Designing a minibinder against YoeB

The target is YoeB, a putative mRNA interferase from Reichenbachiella. The site centres on its N-terminal strand, which offers backbone hydrogen bonds along its edge, and takes in neighbouring helices and a tryptophan on another strand.

Target sequence, possibly one domain of the protein: MAILKFSSHAWLDYNHWQKNDLRIKIEIDKLCLSIVETPYEGEGYPQPLAYDLQNIWCRRINMEHRLIYRIHKGWIEILQCRLHY

Starting binder, 65 residues long: MKAKGAKEFTKDDAEYLWNLLQYFDDDDPVTIIVQKKGKPTVFKFPSAKELKKFLKKLKKLLKKQ

Predicted starting complex, target first:
């Protein structure tokens, strides 16, 4: 059993994609499955945003958009899935 | 509603999720992925409050078993 929690920001992003571009929403779903299987490797070129104790990572949705997530003990927090830093 | 998805969760799953709710805001959406035979079943709750409601019902069902 794997648990993902969306922040309010990430949920607005996700709902935006569900309404405006299902291809991006489907890619986010695919990345989420990869993240819960292997949080530090896999699809979307996973890279840390900072090498610190916060465990914040990034995967590529496409050329414009990134999936930003934090790795917790026993669950994943999705922080953002629209635009990139 | 009673038949949908409840059989995917054990008593231990329900207790674990219940304990995690303390880290979530009531309005936070929660996605739970349960894998069976290599095929994931995805449960999307629009808020942790909805997850809490589901867990209360699930606990009642599991007590009857």
């Amino acid at each position: 059993m794997a648990i993902l929690k969306f922040s309010s920001h990430a949920w607005l992003d996700y709902n935006h994609w569900q309404k405006n571009d299902l291809r991006i929403k489907i890619e986010i779903d695919k990345l989420c499955l990869s993240i819960v299987e292997t949080p530090y490797e896999g699809e979307g070129y996973p890279q840390p945003l900072a090498y610190d104790l916060q465990n914040i990572w990034c995967r590529r949705i496409n050329m414009e958009h990134r999936l930003i997530y934090r790795i917790h003990k026993g669950w994943i927090e999705i922080l953002q899935c629209r635009l990139h830093y | 509603m009673k038949a949908k998805g409840a059989k995917e969760f054990t008593k231990d799953d329900a207790e674990y999720l219940w304990n995690l709710l303390q880290y979530f805001d009531d309005d936070d959406p929660v996605t739970i992925i349960v894998q069976k035979k290599g095929k994931p079943t995805v449960f999307k709750f629009p808020s942790a409050k909805e997850l809490k409601k589901f867990l209360k019902k699930l606990k009642k069902l599991l007590k009857k078993q």

All structures and outcomes here come from computational prediction, and real binding may differ. Each variant is built from, and compared with, the best design so far, called the reference. Residues belong to the binder unless marked as the target's.

Problem: Q35, on the binder's first strand, hydrogen-bonds to target E37. True or false: relative to the starting design, Q35K would favor binding.

Solution: False; predicted binding is about the same, and Q35 stays. The lysine forms a salt bridge with target E37, perhaps just trading one polar interaction for another of similar worth.

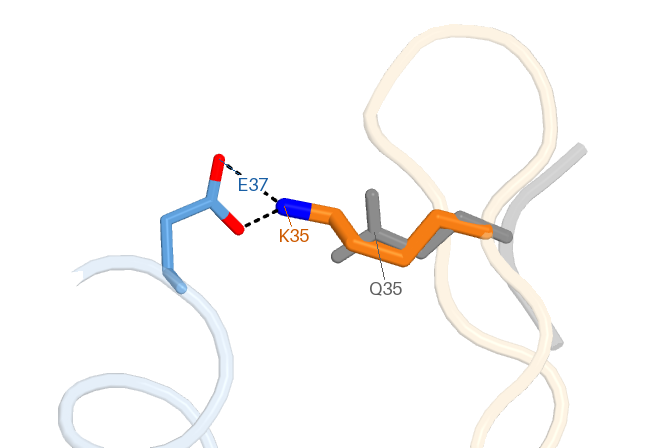
Q35K beside target E37, with the old side chain gray, the new one orange and target residues blue. Dashes in these pictures mark polar contacts in a single prediction; the text follows the consensus of the predictions, so the two can differ.

Problem: Loop residue P29 rests against target F6 and W11 and shares a backbone hydrogen bond with that F6. Does P29M weaken binding?

Solution: No, modelled binding looks unaffected, and proline stays. Methionine preserves these contacts, which may explain the tolerance, although I33 loses touch with target V36.

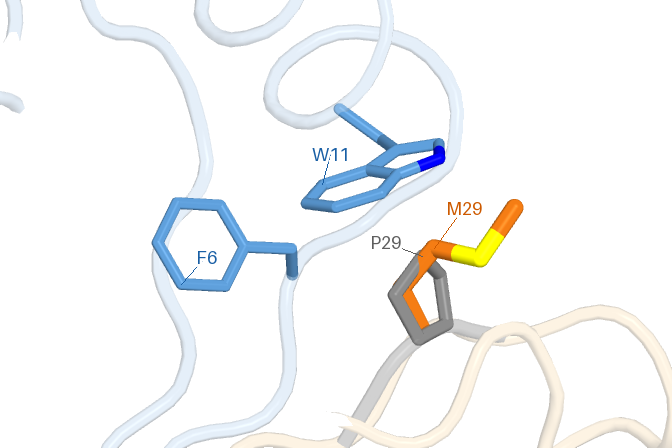
P29M beside target F6 and W11.

Problem: T31, on the first strand, pairs with target L4 through its backbone. Could T31V weaken the interaction?

Solution: Unlikely; it is predicted to strengthen it greatly, and this variant becomes the reference. Valine keeps the backbone bond and packs against target L4, F6 and W11, while I33 loses target V36. Replacing threonine's hydroxyl with a methyl probably suits this greasy patch while preserving a branched shape that favors strands.

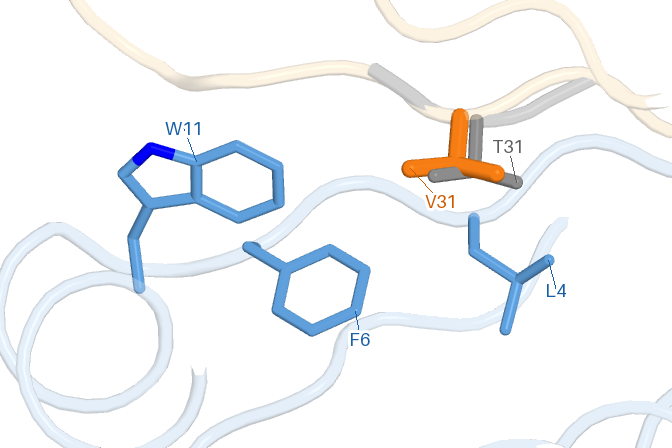
T31V among target L4, F6 and W11.

Problem: L17, on the second helix, touches target M1 and I3, while P29 meets target F6 and W11. True or false: L17I with P29H would favor binding over the reference.

Solution: False; the pair is predicted to disfavor binding and is dropped. Histidine keeps proline's contacts, but I17 and L20 lose target I3, and V31 loses its packing against target L4 and W11. Looser packing may be the cause, though neither substitution is isolated.

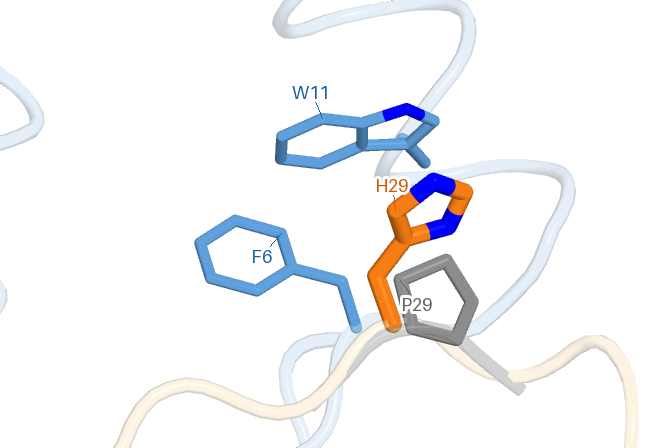
P29H beside target F6 and W11.

Problem: Y16, on the second helix, lies against target M1 and I3 and hydrogen-bonds to the backbone of target G74. P29 touches target F6 and W11. Does Y16E with P29K weaken binding?

Solution: Yes, in the prediction it does, so neither is kept. E16 retains only target M1, K29 keeps the backbone bond to target F6 without packing against it, and V31 loses target W11. The cost could come from either position or both.

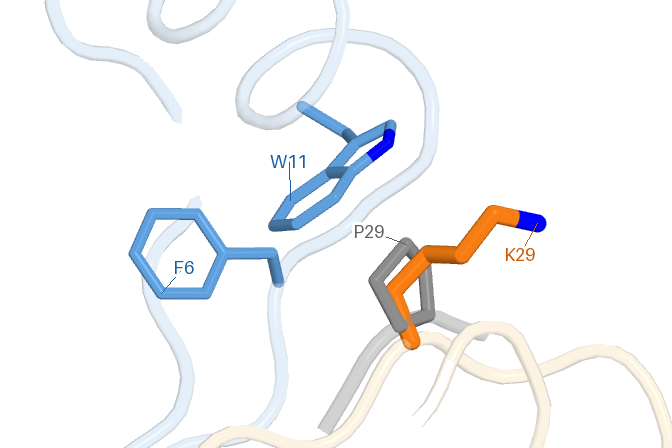
P29K beside target F6 and W11.

Problem: F24, on the second helix, nestles against target I3, K5 and W75. Could F24L weaken the interaction?

Solution: Yes, it is expected to weaken it, and F24 stays. Leucine reaches only target K5, suggesting that the smaller side chain cannot span the surface the ring covers.

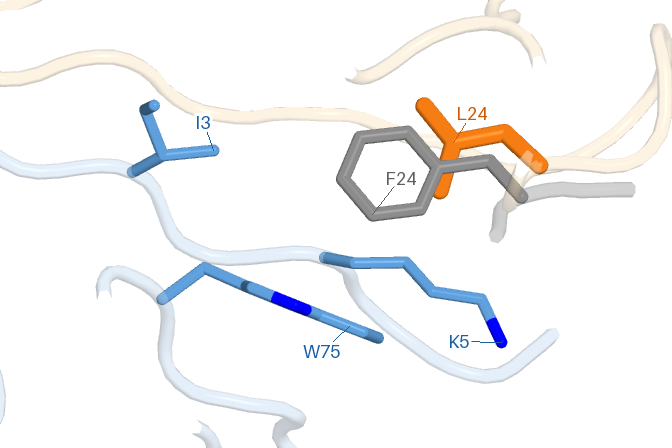
F24L beside target I3, K5 and W75.

Problem: I32, on the first strand, touches target M1. True or false: relative to the reference, I32V would favor binding.

Solution: False; computed binding hardly changes, and isoleucine remains. Valine still reaches target M1, so the extra carbon seems to add little.

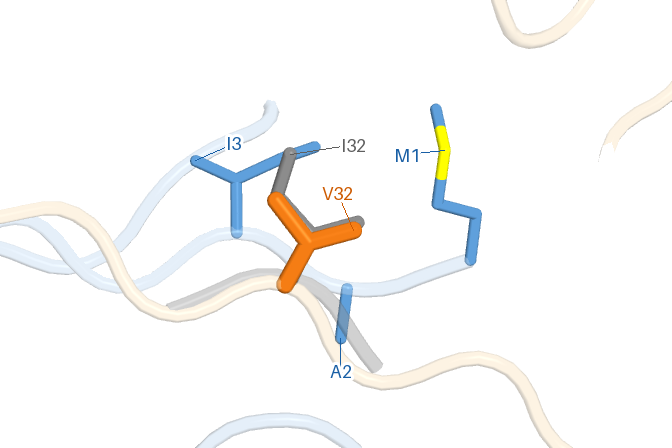
I32V beside target M1, A2 and I3.

Problem: Y16 contacts target M1, I3 and G74, and P29 contacts target F6 and W11. Does Y16S with P29M weaken binding?

Solution: Yes, predicted binding falls, and the pair is discarded. Serine only grazes target M1, M29 stops packing against target F6, and the V31 side chain loses target L4 and W11. The lost tyrosine ring is a plausible cause, but P29M was neutral before V31 arrived and could behave differently now.

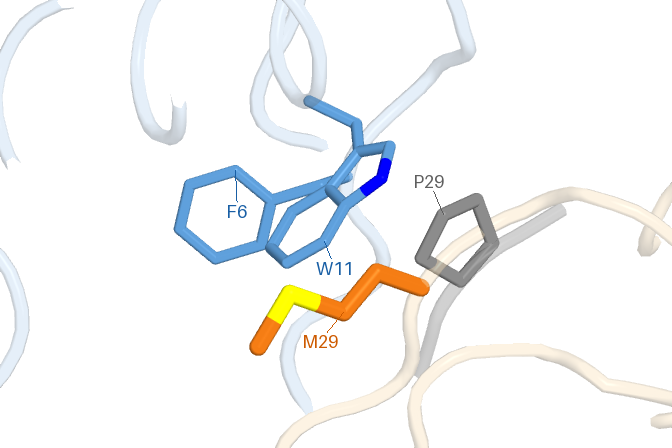
P29M, from the variant with Y16S, beside target F6 and W11.

Problem: The reference still has P29 against target F6 and W11. Could P29V weaken the interaction?

Solution: Unlikely; it is predicted to stay similar, and the reference stands. Valine keeps the backbone bond but packs only against target W11, which V31 no longer touches. Y16 leaves target M1 and shifts its hydrogen bond from target G74 to K73. Apparently, losing the contact between V31 and target W11 need not be costly.

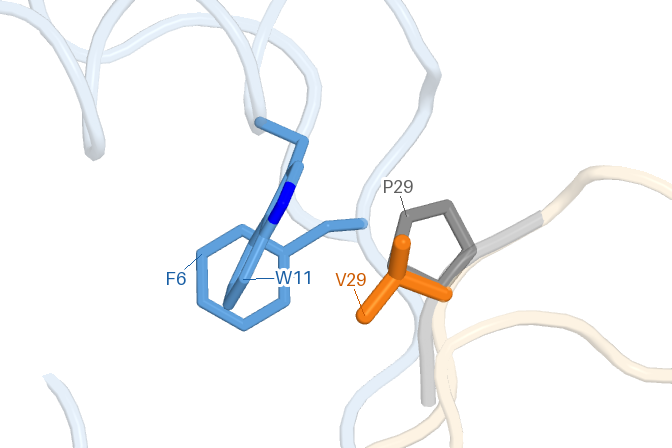
P29V beside target F6 and W11.

Problem: F9, in a loop, leans on target M1. True or false: relative to the reference, F9G would favor binding.

Solution: False; modelled binding is essentially unaffected, and F9 stays. Glycine makes no lasting contact, while I32 gains one with target I3. The ring may be dispensable because other side chains also surround target M1.

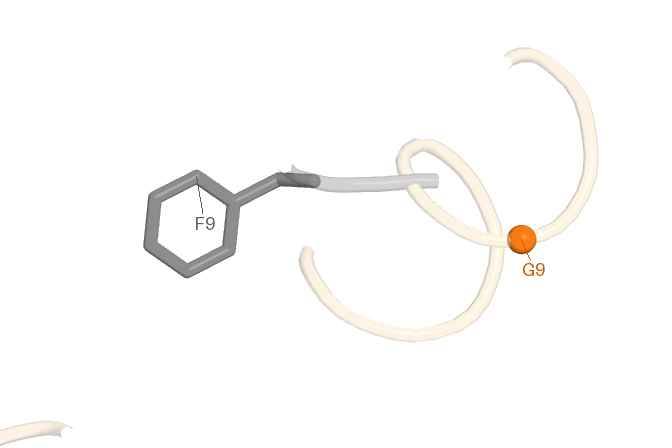
F9G, with the old binder laid onto the new pose and no target residue close enough to draw.

Problem: D13, on the second helix, touches target M1, and V30, on the first strand, brushes target I3, L4 and K5. Does D13W with V30E weaken binding?

Solution: Yes, the predicted loss is large, and both are rejected. The binder cannot be placed reliably, so contacts offer no explanation. Added bulk at 13 or a charge beside the paired strands could be responsible.

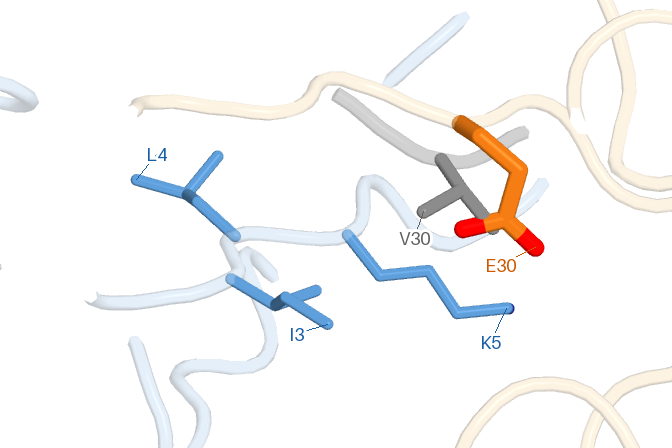
V30E with target I3, L4 and K5.

Problem: Y16 meets target M1, I3 and the backbone of G74. Could Y16E alone weaken the interaction?

Solution: Unlikely; computed binding stays similar, and tyrosine remains. Glutamate touches only target M1, so the other contacts appear optional. The earlier loss with Y16E and P29K therefore points to the lysine or to the combination.

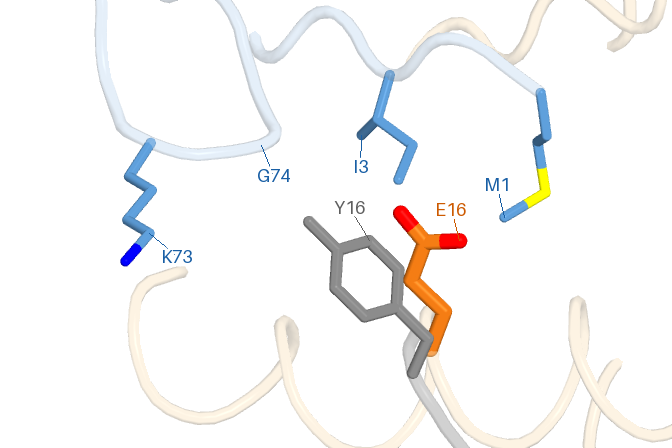
Y16E with target M1, I3, K73 and G74.

Problem: I33, on the first strand, pairs with the backbone of target A2 and packs against target L4 and L33. True or false: I33F would favor binding over the reference.

Solution: False; it is expected to disfavor binding and is not kept. Phenylalanine has the same partners, but V31 loses its packing against target L4. The ring may crowd a space better fitted to isoleucine.

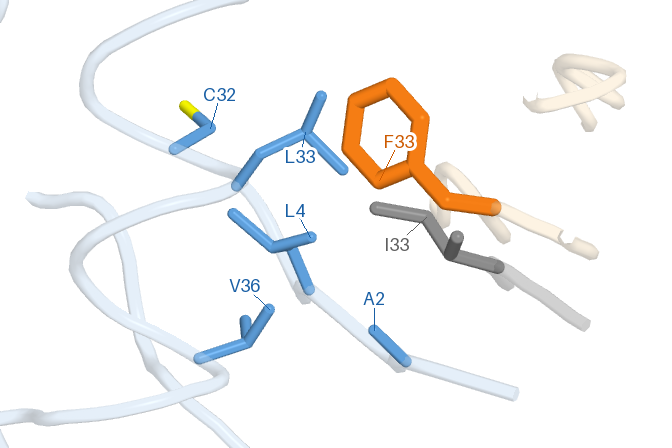
I33F among target A2, L4, C32, L33 and V36.

Problem: P29 sits against target F6 and W11, and I32 against target M1. Does P29I with I32R weaken binding?

Solution: Yes, predicted binding drops sharply, and the reference stands. I29 stops packing against target F6, and V31 loses target W11. R32 reaches target M1 and I3, while F9 and L17 lose that methionine. A long, charged side chain may disturb this hydrophobic cluster, but its effect cannot be separated from P29I.

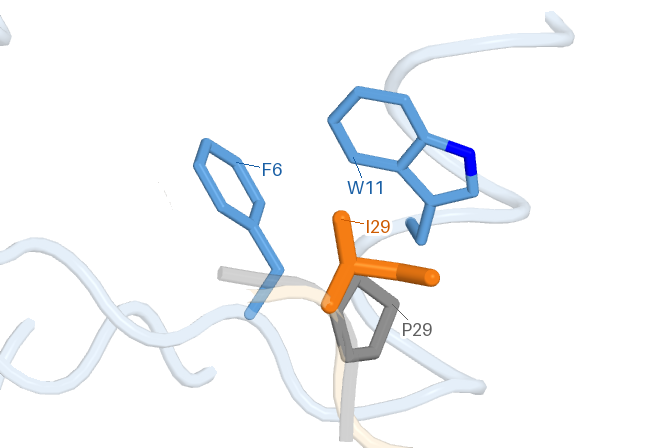
P29I beside target F6 and W11.

Problem: L17 touches target M1 and I3, while K36, on the first strand, has no consistent partner on the target. Could L17I with K36R weaken the interaction?

Solution: Unlikely; the pair is predicted to strengthen it, and both enter the reference. I17 keeps leucine's partners, R36 still has none, and K44 on the second strand gains packing against target Y14. These contacts do not clearly explain the gain. Neither substitution can take the credit alone, especially since L17I fared worse alongside P29H.

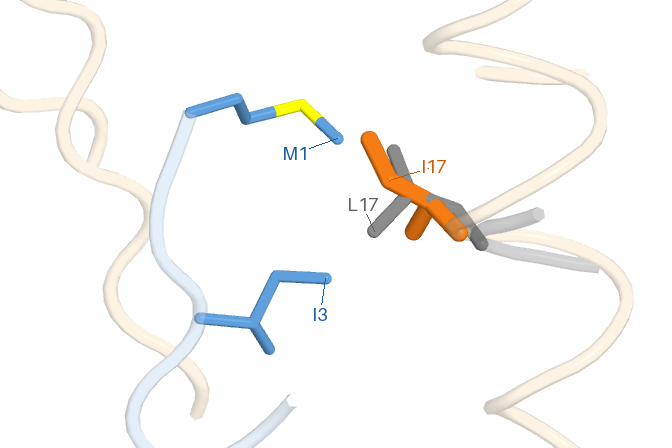
L17I beside target M1 and I3.

Problem: The ring of F24 covers target I3, K5 and W75. True or false: relative to the new reference, F24M would favor binding.

Solution: False; modelled binding is far weaker, and F24 stays. Methionine holds target K5 and W75 but, like leucine, misses target I3. L20 also loses that residue, Y16 loses its bond to target G74, and K44 its packing against target Y14. A flexible chain seems a poor replacement for a broad, flat ring.

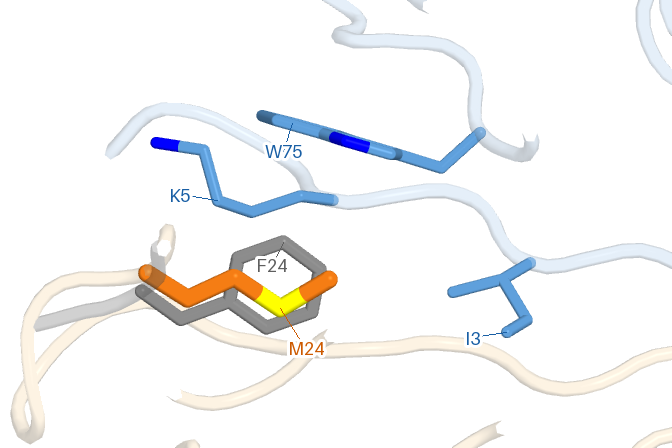
F24M beside target I3, K5 and W75.

Problem: Loop residue D28 lies against target K5 and forms a salt bridge with it. Does D28F weaken binding?

Solution: Yes, by a wide predicted margin, so aspartate remains. Phenylalanine sits against target S7 and S8 instead. I17 and L20 lose target I3 and V31 loses target W11, although I33 regains target V36. Giving up a charge pair for a greasy ring beside polar serines is probably a poor exchange.

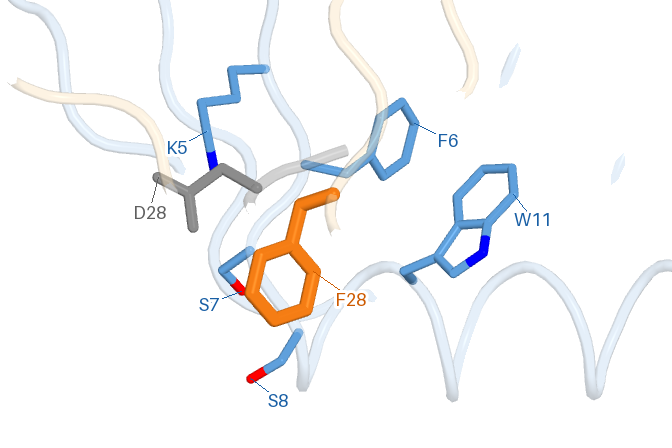
D28F with target K5, F6, S7, S8 and W11.

Problem: F24 still rests on target I3, K5 and W75. Could F24W weaken the interaction?

Solution: Unlikely; it is expected to strengthen it, and this variant becomes the reference. Tryptophan keeps the same partners, and D26 gains a salt bridge with target K5, while Y16 loses target M1 and G74. The larger ring may cover the patch more fully, consistent with the losses for leucine and methionine, and the new charge pair may help.

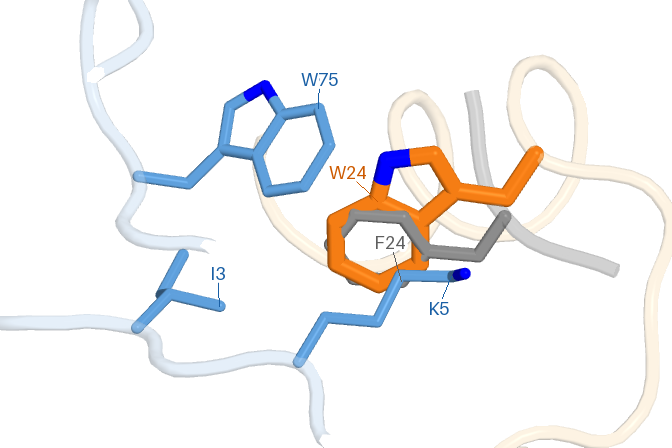
F24W beside target I3, K5 and W75.

Problem: D13 lies against target M1. True or false: relative to the reference, D13W alone would favor binding.

Solution: False; it is predicted to disfavor binding strongly and is dropped. W13 still touches target M1, V34 joins it, and Y16 bonds to the backbone of target K73. However, L20 loses target I3, D26 its salt bridge to target K5, and V31 its contact with target W11. The bulky ring may shift the binder, and could also account for the earlier loss alongside V30E.

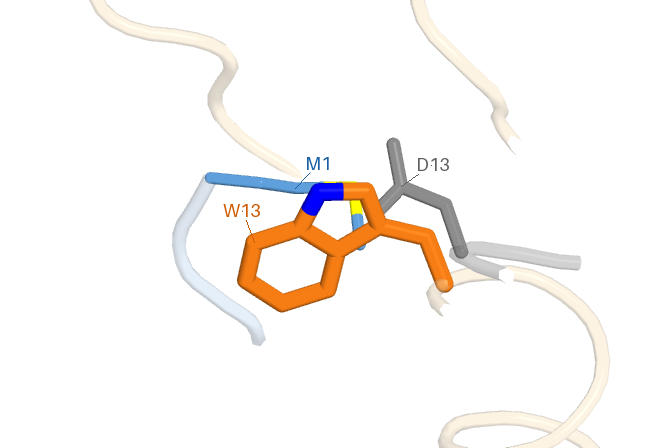
D13W beside target M1.

The best design overall carries T31V, L17I, K36R and F24W. Its interface is modelled with confidence, and its predicted binding is far better than that of the starting design.

Final sequence: MKAKGAKEFTKDDAEYIWNLLQYWDDDDPVVIIVQRKGKPTVFKFPSAKELKKFLKKLKKLLKKQ

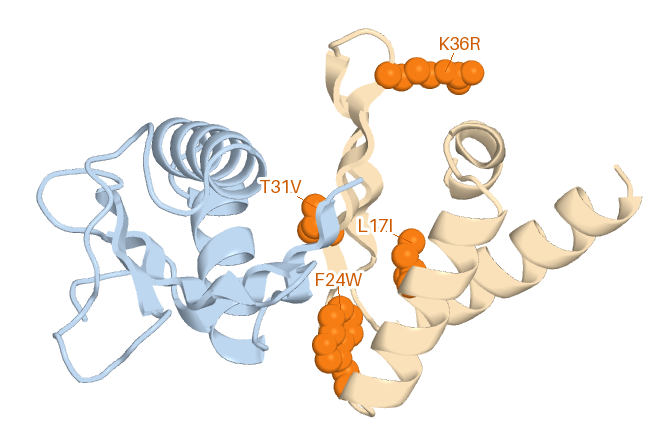
The final complex, with the target pale blue, the binder pale orange and side chains that differ from the start as orange spheres.

The predictions favor a binder that pairs with the target's N-terminal strand, with positions 29, 31 and 33 bonding to the backbones of target F6, L4 and A2. Position 31 does much better with nonpolar valine than with threonine, and 33 prefers isoleucine to phenylalanine. Position 24 wants a large aromatic against target I3, K5 and W75, with tryptophan the best of those tried. Aspartate at 28, joined by D26, complements target K5. I17 and R36 are favored as a pair, for unclear reasons.

Single substitutions at 9, 16, 29, 32 and 35 make little predicted difference, although every double substitution involving 29 fares worse. The predictions argue against leucine or methionine at 24, phenylalanine at 28 or 33, and tryptophan at 13.